Mutating a helical minibinder against a nucleotidyltransferase domain

The surface that this binder covered on its target, a polymerase beta nucleotidyltransferase domain-containing protein, ran from a helix rich in aromatic side chains, across strands bearing acidic and hydrophobic residues, to a further patch of helix and loop. The binder, a 69-residue miniprotein, lay across it with its third helix and the loop that followed. Every structure and binding outcome described here was computed, and none was measured.

Target sequence: MLFSVEEIKKRVKPVAEKYEIPVVYIFGSYARNEATNESDIDFLVETKGMPESNYWVLYGEFFEELKEAMDHDIDLVEMEALTEQHLTNYQKQFLEKMMEERIKVFEK

Starting binder sequence: SLLEELKSKLAKARLKAQFQELVKLALQAAEAVKGSDPKESAEFIATATKAKAFVKIIEMFPDPNIPNQ

In silico complex, binder last:
């Protein structure tokens, strides 16, 4: 199933609100408008505003509910995981291009 | 050099395979405890999800260098 950005926003909103996710983006093939029916939906999330108690439980539950809401295979990447200071200059340039292509699909 | 490129590609492939195995084990653990301890199951899902995200990050970098090296 191929999703429009508007359909993604619609399905993401109730799940992101439930788990108090500050920001959700898509990236990859969906953000580049190159997705096929076989493409996973790549989500990039900011988790800094999530409740710190039970974070691991809440993150796992968020993934499962988001996957269910999309009824599709998804990838879920934390923004914080991408800001590691150990990246090479080449990897930083690649990350910068990815950050430019991302599309915000939810903000609290 | 070509040899250095091959060594880097091999290290990247080994790291990816290790995280893919972690995804499988964490999902198995999540399923095993789902009925008796759903919160622990969710923690294993989070582990699997983060490992899968790391595999995605490894695949996204087209050069042979590994992020922490």
């Amino acid at each position: 199933m191929l999703f429009s950005v508007e359909e993604i926003k619609k399905r993401v909103k109730p799940v992101a609100e439930k788990y108090e996710i500050p920001v959700v983006y898509i990236f990859g093939s969906y953000a580049r408008n190159e997705a096929t029916n076989e493409s996973d939906i790549d989500f990039l999330v900011e988790t800094k505003g999530m409740p710190e108690s039970n974070y691991w439980v809440l993150y796992g539950e968020f993934f499962e509910e988001l996957k269910e809401a999309m009824d599709h295979d998804i990838d879920l990447v934390e923004m914080e995981a991408l800001t590691e200071q150990h990246l090479t200059n080449y990897q930083k340039q690649f990350l910068e291009k990815m950050m430019e292509e991302r599309i915000k699909v939810f903000e609290k | 050099s070509l040899l250095e490129e091959l060594k880097s590609k091999l290290a990247k492939a080994r790291l990816k395979a290790q995280f893919q195995e972690l995804v499988k084990l964490a999902l198995q653990a999540a399923e095993a405890v789902k009925g008796s301890d759903p919160k622990e199951s969710a923690e294993f899902i989070a582990t699997a999800t983060k490992a899968k995200a790391f595999v995605k990050i490894i695949e996204m970098f087209p050069d042979p260098n590994i992020p922490n090296q």

Each design added mutations to the current lead, meaning the best binder up to that point, and was set aside unless it improved on that lead.

The first design was Ile45→Leu/Lys50→Ile/Asp63→Glu. Binder Ile45 had rested on target Gly60 and Glu64, and Asp63 had grazed target Tyr90 and Gln91. Binder Lys50 had lain against target Tyr55, Trp56 and Tyr59, with a hydrogen bond to Tyr55 and a salt bridge to Glu78. Predicted affinity fell, and the binder could not be placed reliably. Isoleucine cannot make the polar contacts of lysine, a possible cause, although the mutations were not tested separately.

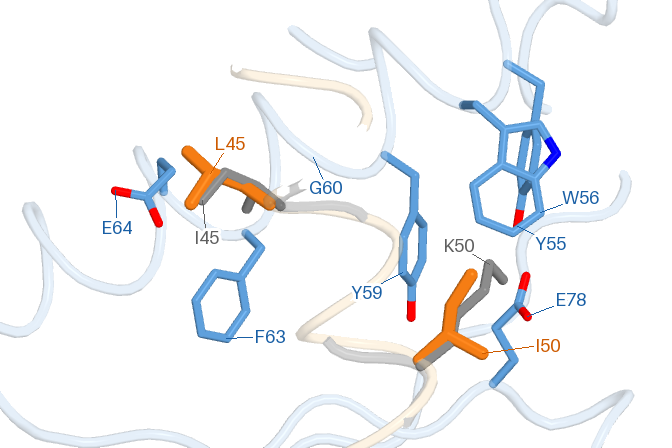
Lys50→Ile and Ile45→Leu are overlaid on the earlier pose near target Tyr55, Glu64 and Glu78, with old side chains gray, new ones orange and target residues blue. In every panel, a dashed line is a polar contact in that particular model; the description keeps to bonds found in a majority of the models.

Ala42→Asn/Ile45→Ser/Ala46→Leu changed residues facing the target's aromatic helix, where they had touched Val57, Gly60 and Glu64, and Trp56 and Tyr59, respectively. This lowered predicted affinity and left the binding mode uncertain. Leucine may have crowded a space suited to alanine, or serine may have given up useful hydrophobic contact.

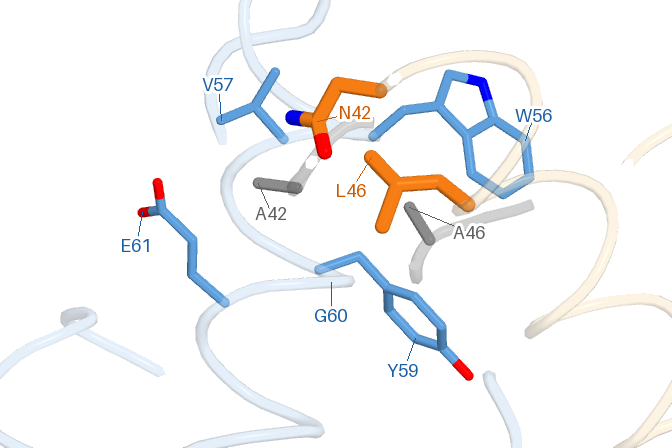
Ala46→Leu and Ala42→Asn are shown with target Trp56, Val57 and Tyr59.

Next came Glu43→Trp/Ile57→Val/Phe61→Lys. The glutamate had contacted target Trp56 and Val57, the isoleucine target Leu82, and the phenylalanine target Leu87, Gln91 and Phe94. Predicted affinity was about unchanged. In a shifted pose, the tryptophan kept the old partners and added a backbone hydrogen bond to target Trp56, the valine met target Gln91, and the lysine found no lasting partner. Gains may have offset losses.

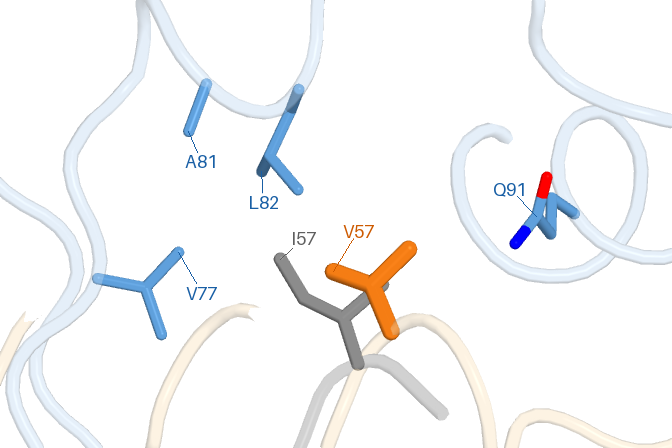
Ile57→Val is shown among target Val77, Ala81, Leu82 and Gln91.

In Ala53→Arg/Lys56→Met/Asn65→Lys, the original alanine had sat on target Val77, the lysine had formed salt bridges with target Asp42 and Asp75, and the asparagine had brushed target Thr88 and Gln91. Predicted affinity dropped, with no dependable model of the complex. Removing the charge beside the aspartates was a plausible cost, as was forcing arginine into an alanine's space.

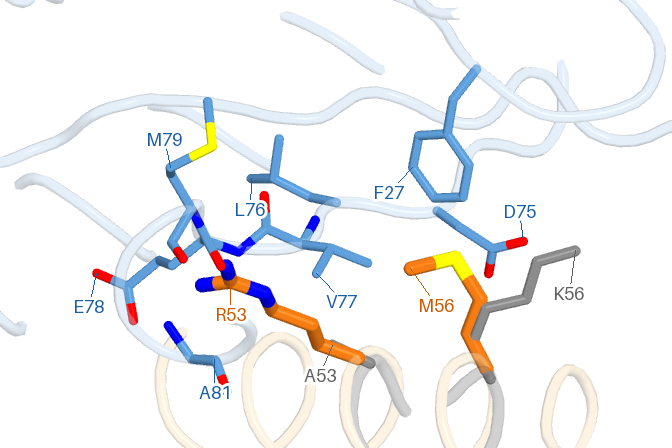
Ala53→Arg and Lys56→Met are overlaid on the earlier pose near target Phe27, Asp75 and Val77.

Lys52→Arg altered a binder residue that had only skimmed target Ile74 and Asp75. Predicted affinity fell, and the pose became uncertain. The charge was preserved, and such faint contacts did not explain the loss.

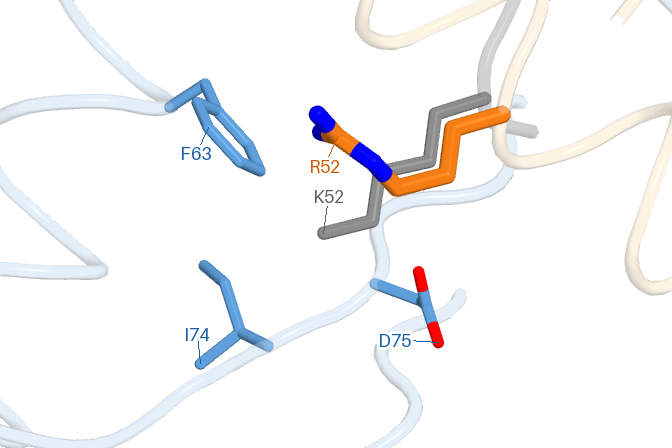
Lys52→Arg is shown beside target Phe63, Ile74 and Asp75.

Thr49→Val replaced a binder residue nestled against target Tyr59, Phe63 and Leu76. Predicted affinity rose sharply, and this design became the current lead. Valine kept the same neighbors, while binder Lys56 took over from Met60 in touching target Phe27. Valine has nearly the shape of threonine, with a methyl in place of the hydroxyl, so it probably filled the same hydrophobic site without the cost of burying a polar group.

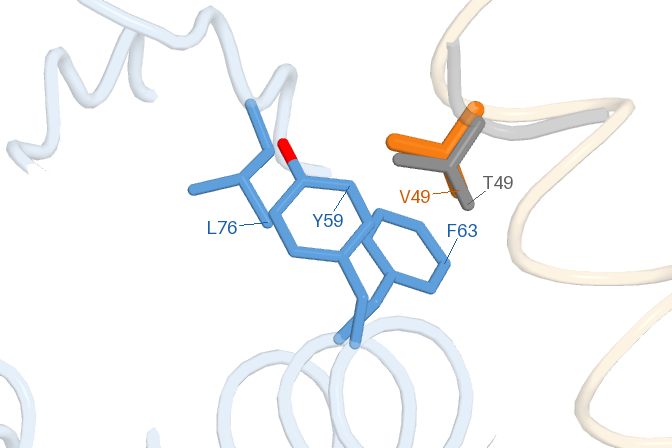
Thr49→Val is shown against target Tyr59, Phe63 and Leu76.

With Val49 carried forward, Ile57→Leu changed a side chain resting on target Leu82. Predicted affinity held roughly steady. Leucine kept that contact, and binder Met60 regained target Phe27. The site appeared to accept either hydrophobic shape.

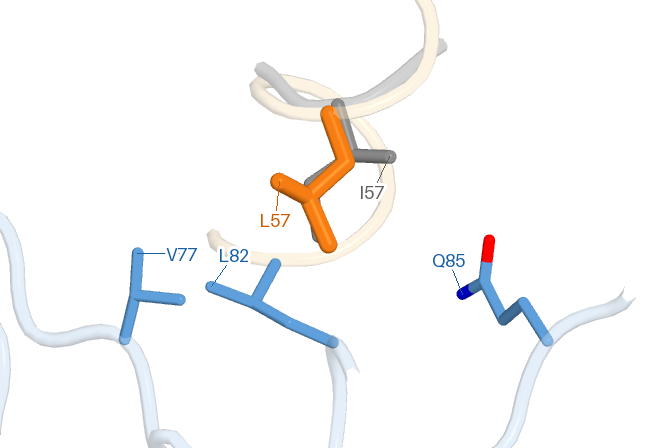
Ile57→Leu is shown with target Val77, Leu82 and Gln85.

Ile45→Tyr put an aromatic ring where the current lead touched target Gly60, Phe63 and Glu64. A large fall in predicted affinity followed, and no convincing pose emerged. A glycine lets a neighboring helix approach closely, so there may have been too little room for tyrosine.

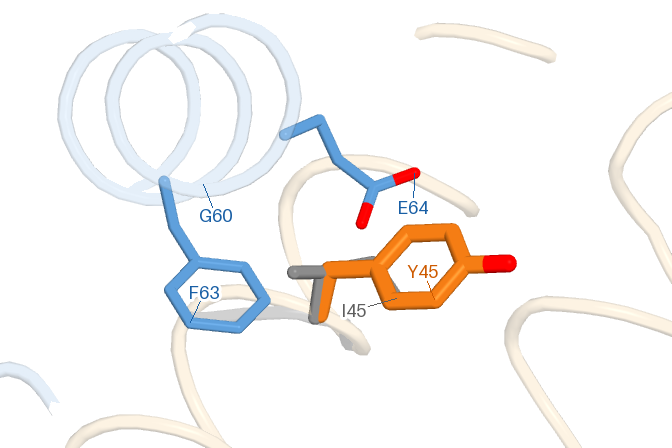
Ile45→Tyr is overlaid on the earlier pose beside target Gly60, Phe63 and Glu64.

Lys50→His/Ala53→Ile/Phe61→Leu replaced the lysine bonded to target Tyr55 and Glu78, the alanine on target Val77, and the phenylalanine against target Gln91 and Phe94. Predicted affinity fell steeply, leaving no trustworthy arrangement to inspect. Added bulk at binder position 53 or the missing ring at 61 could have contributed, but neither was isolated.

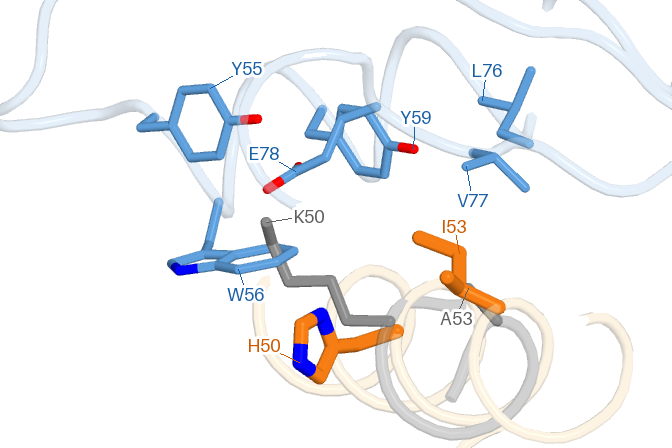
Lys50→His and Ala53→Ile are shown with target Tyr55, Tyr59, Val77 and Glu78.

Another design combined Lys56→Leu/Phe61→His/Ile66→Phe. Binder Lys56 had touched target Phe27 and paired with target Asp42 and Asp75, Phe61 had met target Gln91 and Phe94, and Ile66 had lacked a consistent partner. Predicted affinity was much lower, and the binder's position was unresolved. As with the earlier methionine, leucine at 56 could not form salt bridges, which may account for part of the loss.

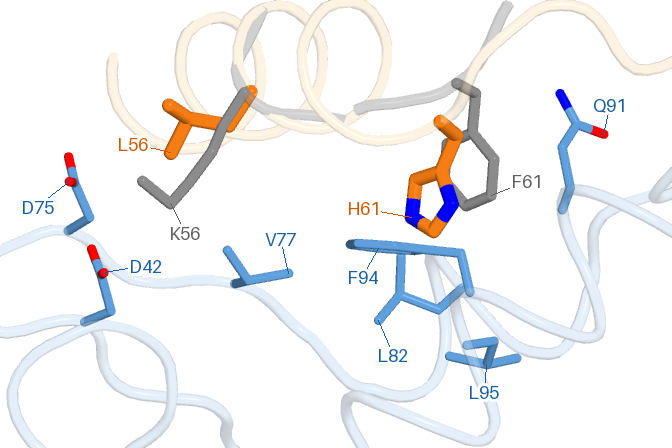
Lys56→Leu and Phe61→His are overlaid on the earlier pose near target Asp42, Asp75, Gln91 and Phe94.

In Lys39→Tyr/Ala46→Gly/Phe61→Ile, the old lysine had leaned on target Val57, the alanine on target Trp56 and Tyr59, and the phenylalanine on target Gln91 and Phe94. The combination sent predicted affinity far down and gave no reliable pose. One possible contributor was glycine, which removes alanine's methyl group and tends to destabilize helices.

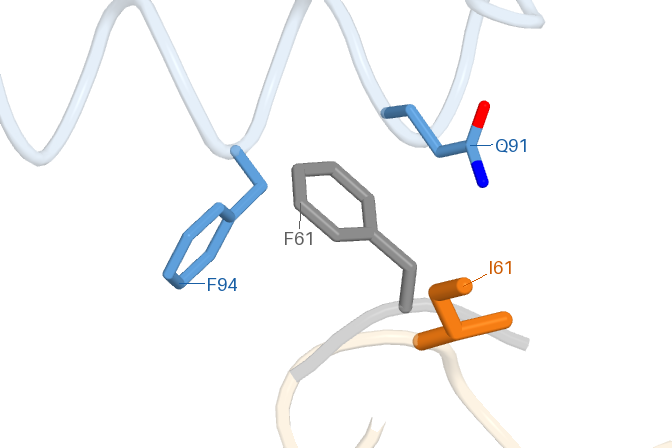
Phe61→Ile is overlaid on the earlier pose beside target Gln91 and Phe94.

Ala42→Ser added a hydroxyl to a binder residue touching target Val57 and Gly60. Predicted affinity scarcely moved, so the current lead stayed. Serine kept both neighbors and was presumably small enough to fit between the helices.

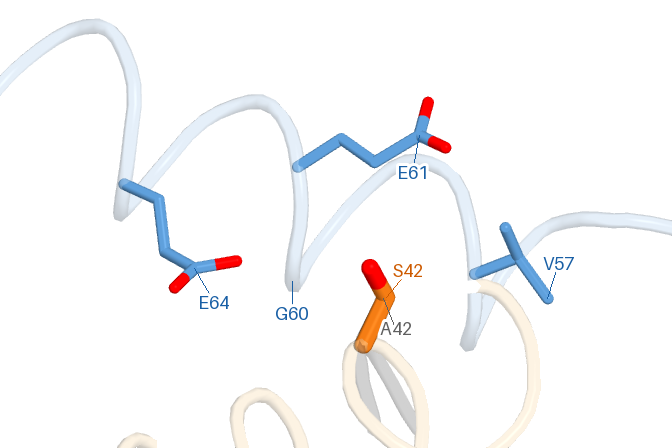
Ala42→Ser is shown with target Val57, Gly60, Glu61 and Glu64.

Glu43→Asp/Lys50→Asp/Phe61→Ile changed the glutamate on target Trp56 and Val57, the lysine reaching target Tyr55 and Glu78, and the ring against target Gln91 and Phe94. Predicted affinity dropped heavily, and the complex could not be modelled with confidence. Aspartate at binder position 50 would bring a negative charge near target Glu78, so repulsion may have added to any cost of the other mutations.

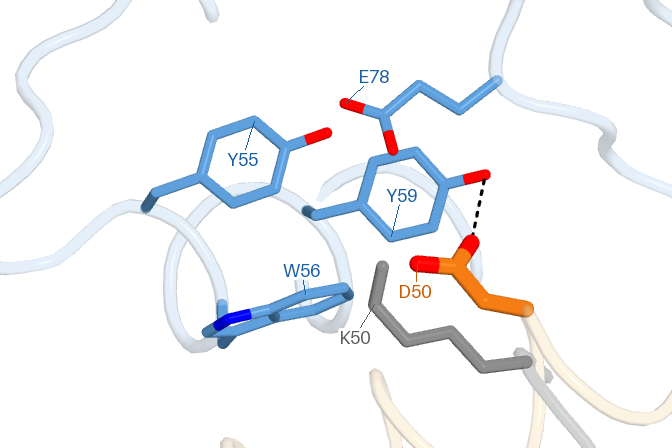
Lys50→Asp is shown among target Tyr55, Trp56, Tyr59 and Glu78.

Ala42→Ser/Thr47→Ile/Phe54→His involved the alanine on target Val57 and Gly60, a threonine in marginal contact with target Trp56, and a phenylalanine without a stable target partner. There was a large rise in predicted affinity, and all three mutations joined Val49 in the current lead. Serine kept the alanine's contacts, isoleucine settled against target Trp56, and histidine reached target His86. Lys7 and Leu10, on the binder's first helix, also met target Trp56. Since Ala42→Ser alone had made little difference, the gain probably involved fuller burial of that tryptophan, the new histidine contact, or both.

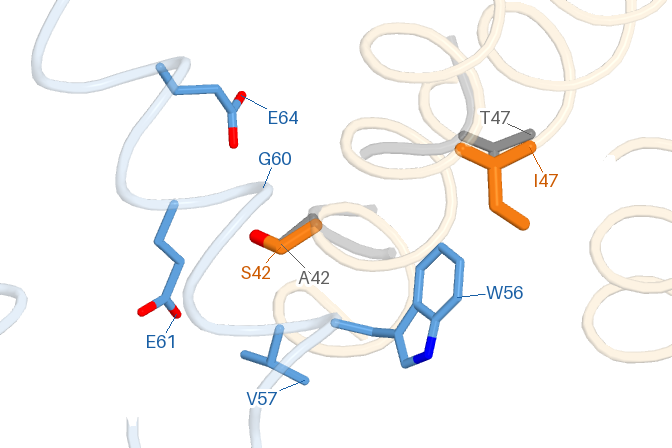
Ala42→Ser and Thr47→Ile are shown with target Trp56, Val57 and Gly60.

From this lead came Lys7→Glu/Ile45→Val/Ile47→Asn. Binder Lys7 and Ile47 had both touched target Trp56, and Ile45 had rested on target Gly60 and Glu64. Predicted affinity fell a long way. Asparagine still touched target Trp56, but the glutamate and binder Leu10 did not, and binder His54 lost target His86. Valine kept the old contacts and added target Phe63. A thinner, more polar covering of the tryptophan was a reasonable explanation, though the valine could also have mattered.

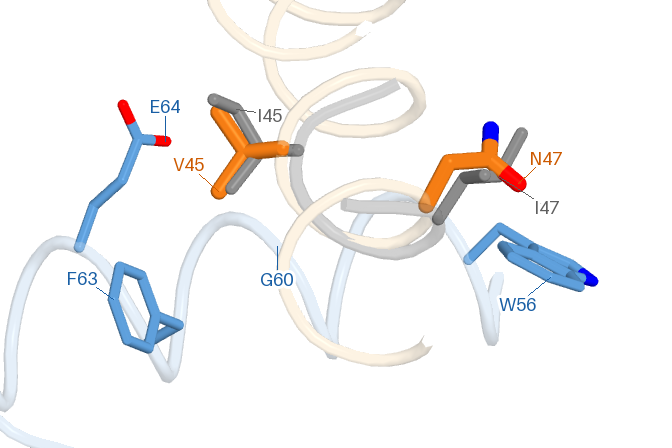
Ile45→Val and Ile47→Asn are shown with target Trp56, Gly60, Phe63 and Glu64.

Lys50→His, now on its own, replaced the lysine that lay along target Tyr55, Trp56 and Tyr59 and paired with target Glu78. Predicted affinity stayed about level. Histidine preserved the hydrogen bond to target Tyr55 and touched target Trp56, Tyr59 and Glu78, without a salt bridge. That bridge therefore seemed dispensable when the hydrogen bond and aromatic contacts survived. The result also pointed toward the other mutations in the earlier design containing Lys50→His, although that design had a different parent.

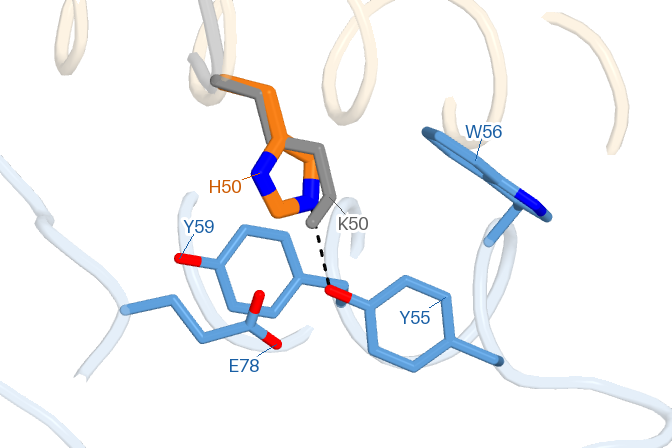
Lys50→His is shown beside target Tyr55, Trp56, Tyr59 and Glu78.

In Ser42→Arg/Lys56→Asn/Ile57→Asn, the serine had faced target Val57 and Gly60, the lysine had bridged target Asp42 and Asp75, and the isoleucine had covered target Ala81 and Leu82. Predicted affinity plunged, and no well-defined pose remained. Crowding at binder position 42, lost charge at 56 and lost hydrophobic contact at 57 were all possible causes.

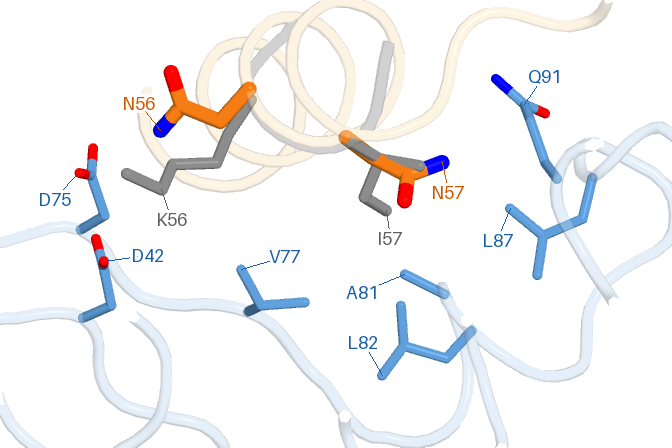
Ile57→Asn and Lys56→Asn are overlaid on the earlier pose near target Asp42, Asp75, Ala81 and Leu82.

The best design overall carried Ala42→Ser/Thr47→Ile/Thr49→Val/Phe54→His. Its predicted affinity was far above that of the starting binder, and its interface was modelled with confidence.

Final binder sequence: SLLEELKSKLAKARLKAQFQELVKLALQAAEAVKGSDPKESSEFIAIAVKAKAHVKIIEMFPDPNIPNQ

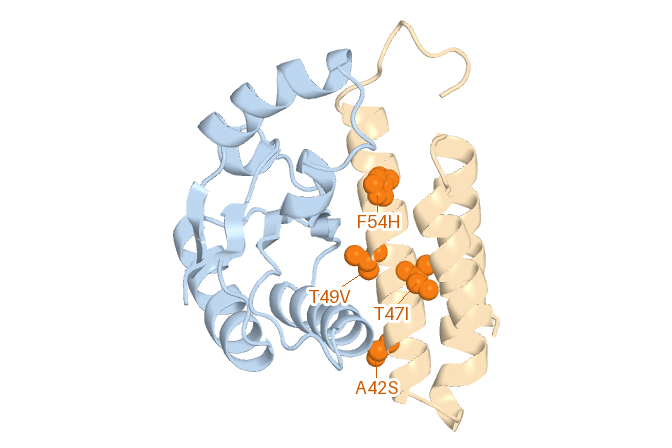
The whole final complex is shown with the target pale blue, the binder pale orange and the side chains that differ from the start as orange spheres.

The predictions favored a binder helix with well-fitted hydrophobic side chains against the target's aromatic residues. The clearest case was valine at binder position 49, facing target Tyr59, Phe63 and Leu76. Isoleucine at 47 and histidine at 54 were favored as part of a group, in a model where binder Lys7 and Leu10 helped to cover target Trp56.

Around that core, the favored binders kept alanine or serine at 42, alanine at 46 and 53, isoleucine at 45, and isoleucine or leucine at 57. Position 50 accepted lysine or histidine, both hydrogen bonding to target Tyr55. In the best model, binder Lys52 paired with target Asp75, and Lys56 with target Asp42 and Asp75. Binder Phe61 covered target Gln91 and Phe94, though one design lost it at no net cost.

Tyrosine at binder position 45 and arginine at 52 each lowered predicted affinity alone. With less certainty, because they came only in combinations, the predictions also disfavored bulk at 42, 46 or 53, glycine at 46, an acid at 50, an uncharged residue at 56, and stripping away the cover over target Trp56.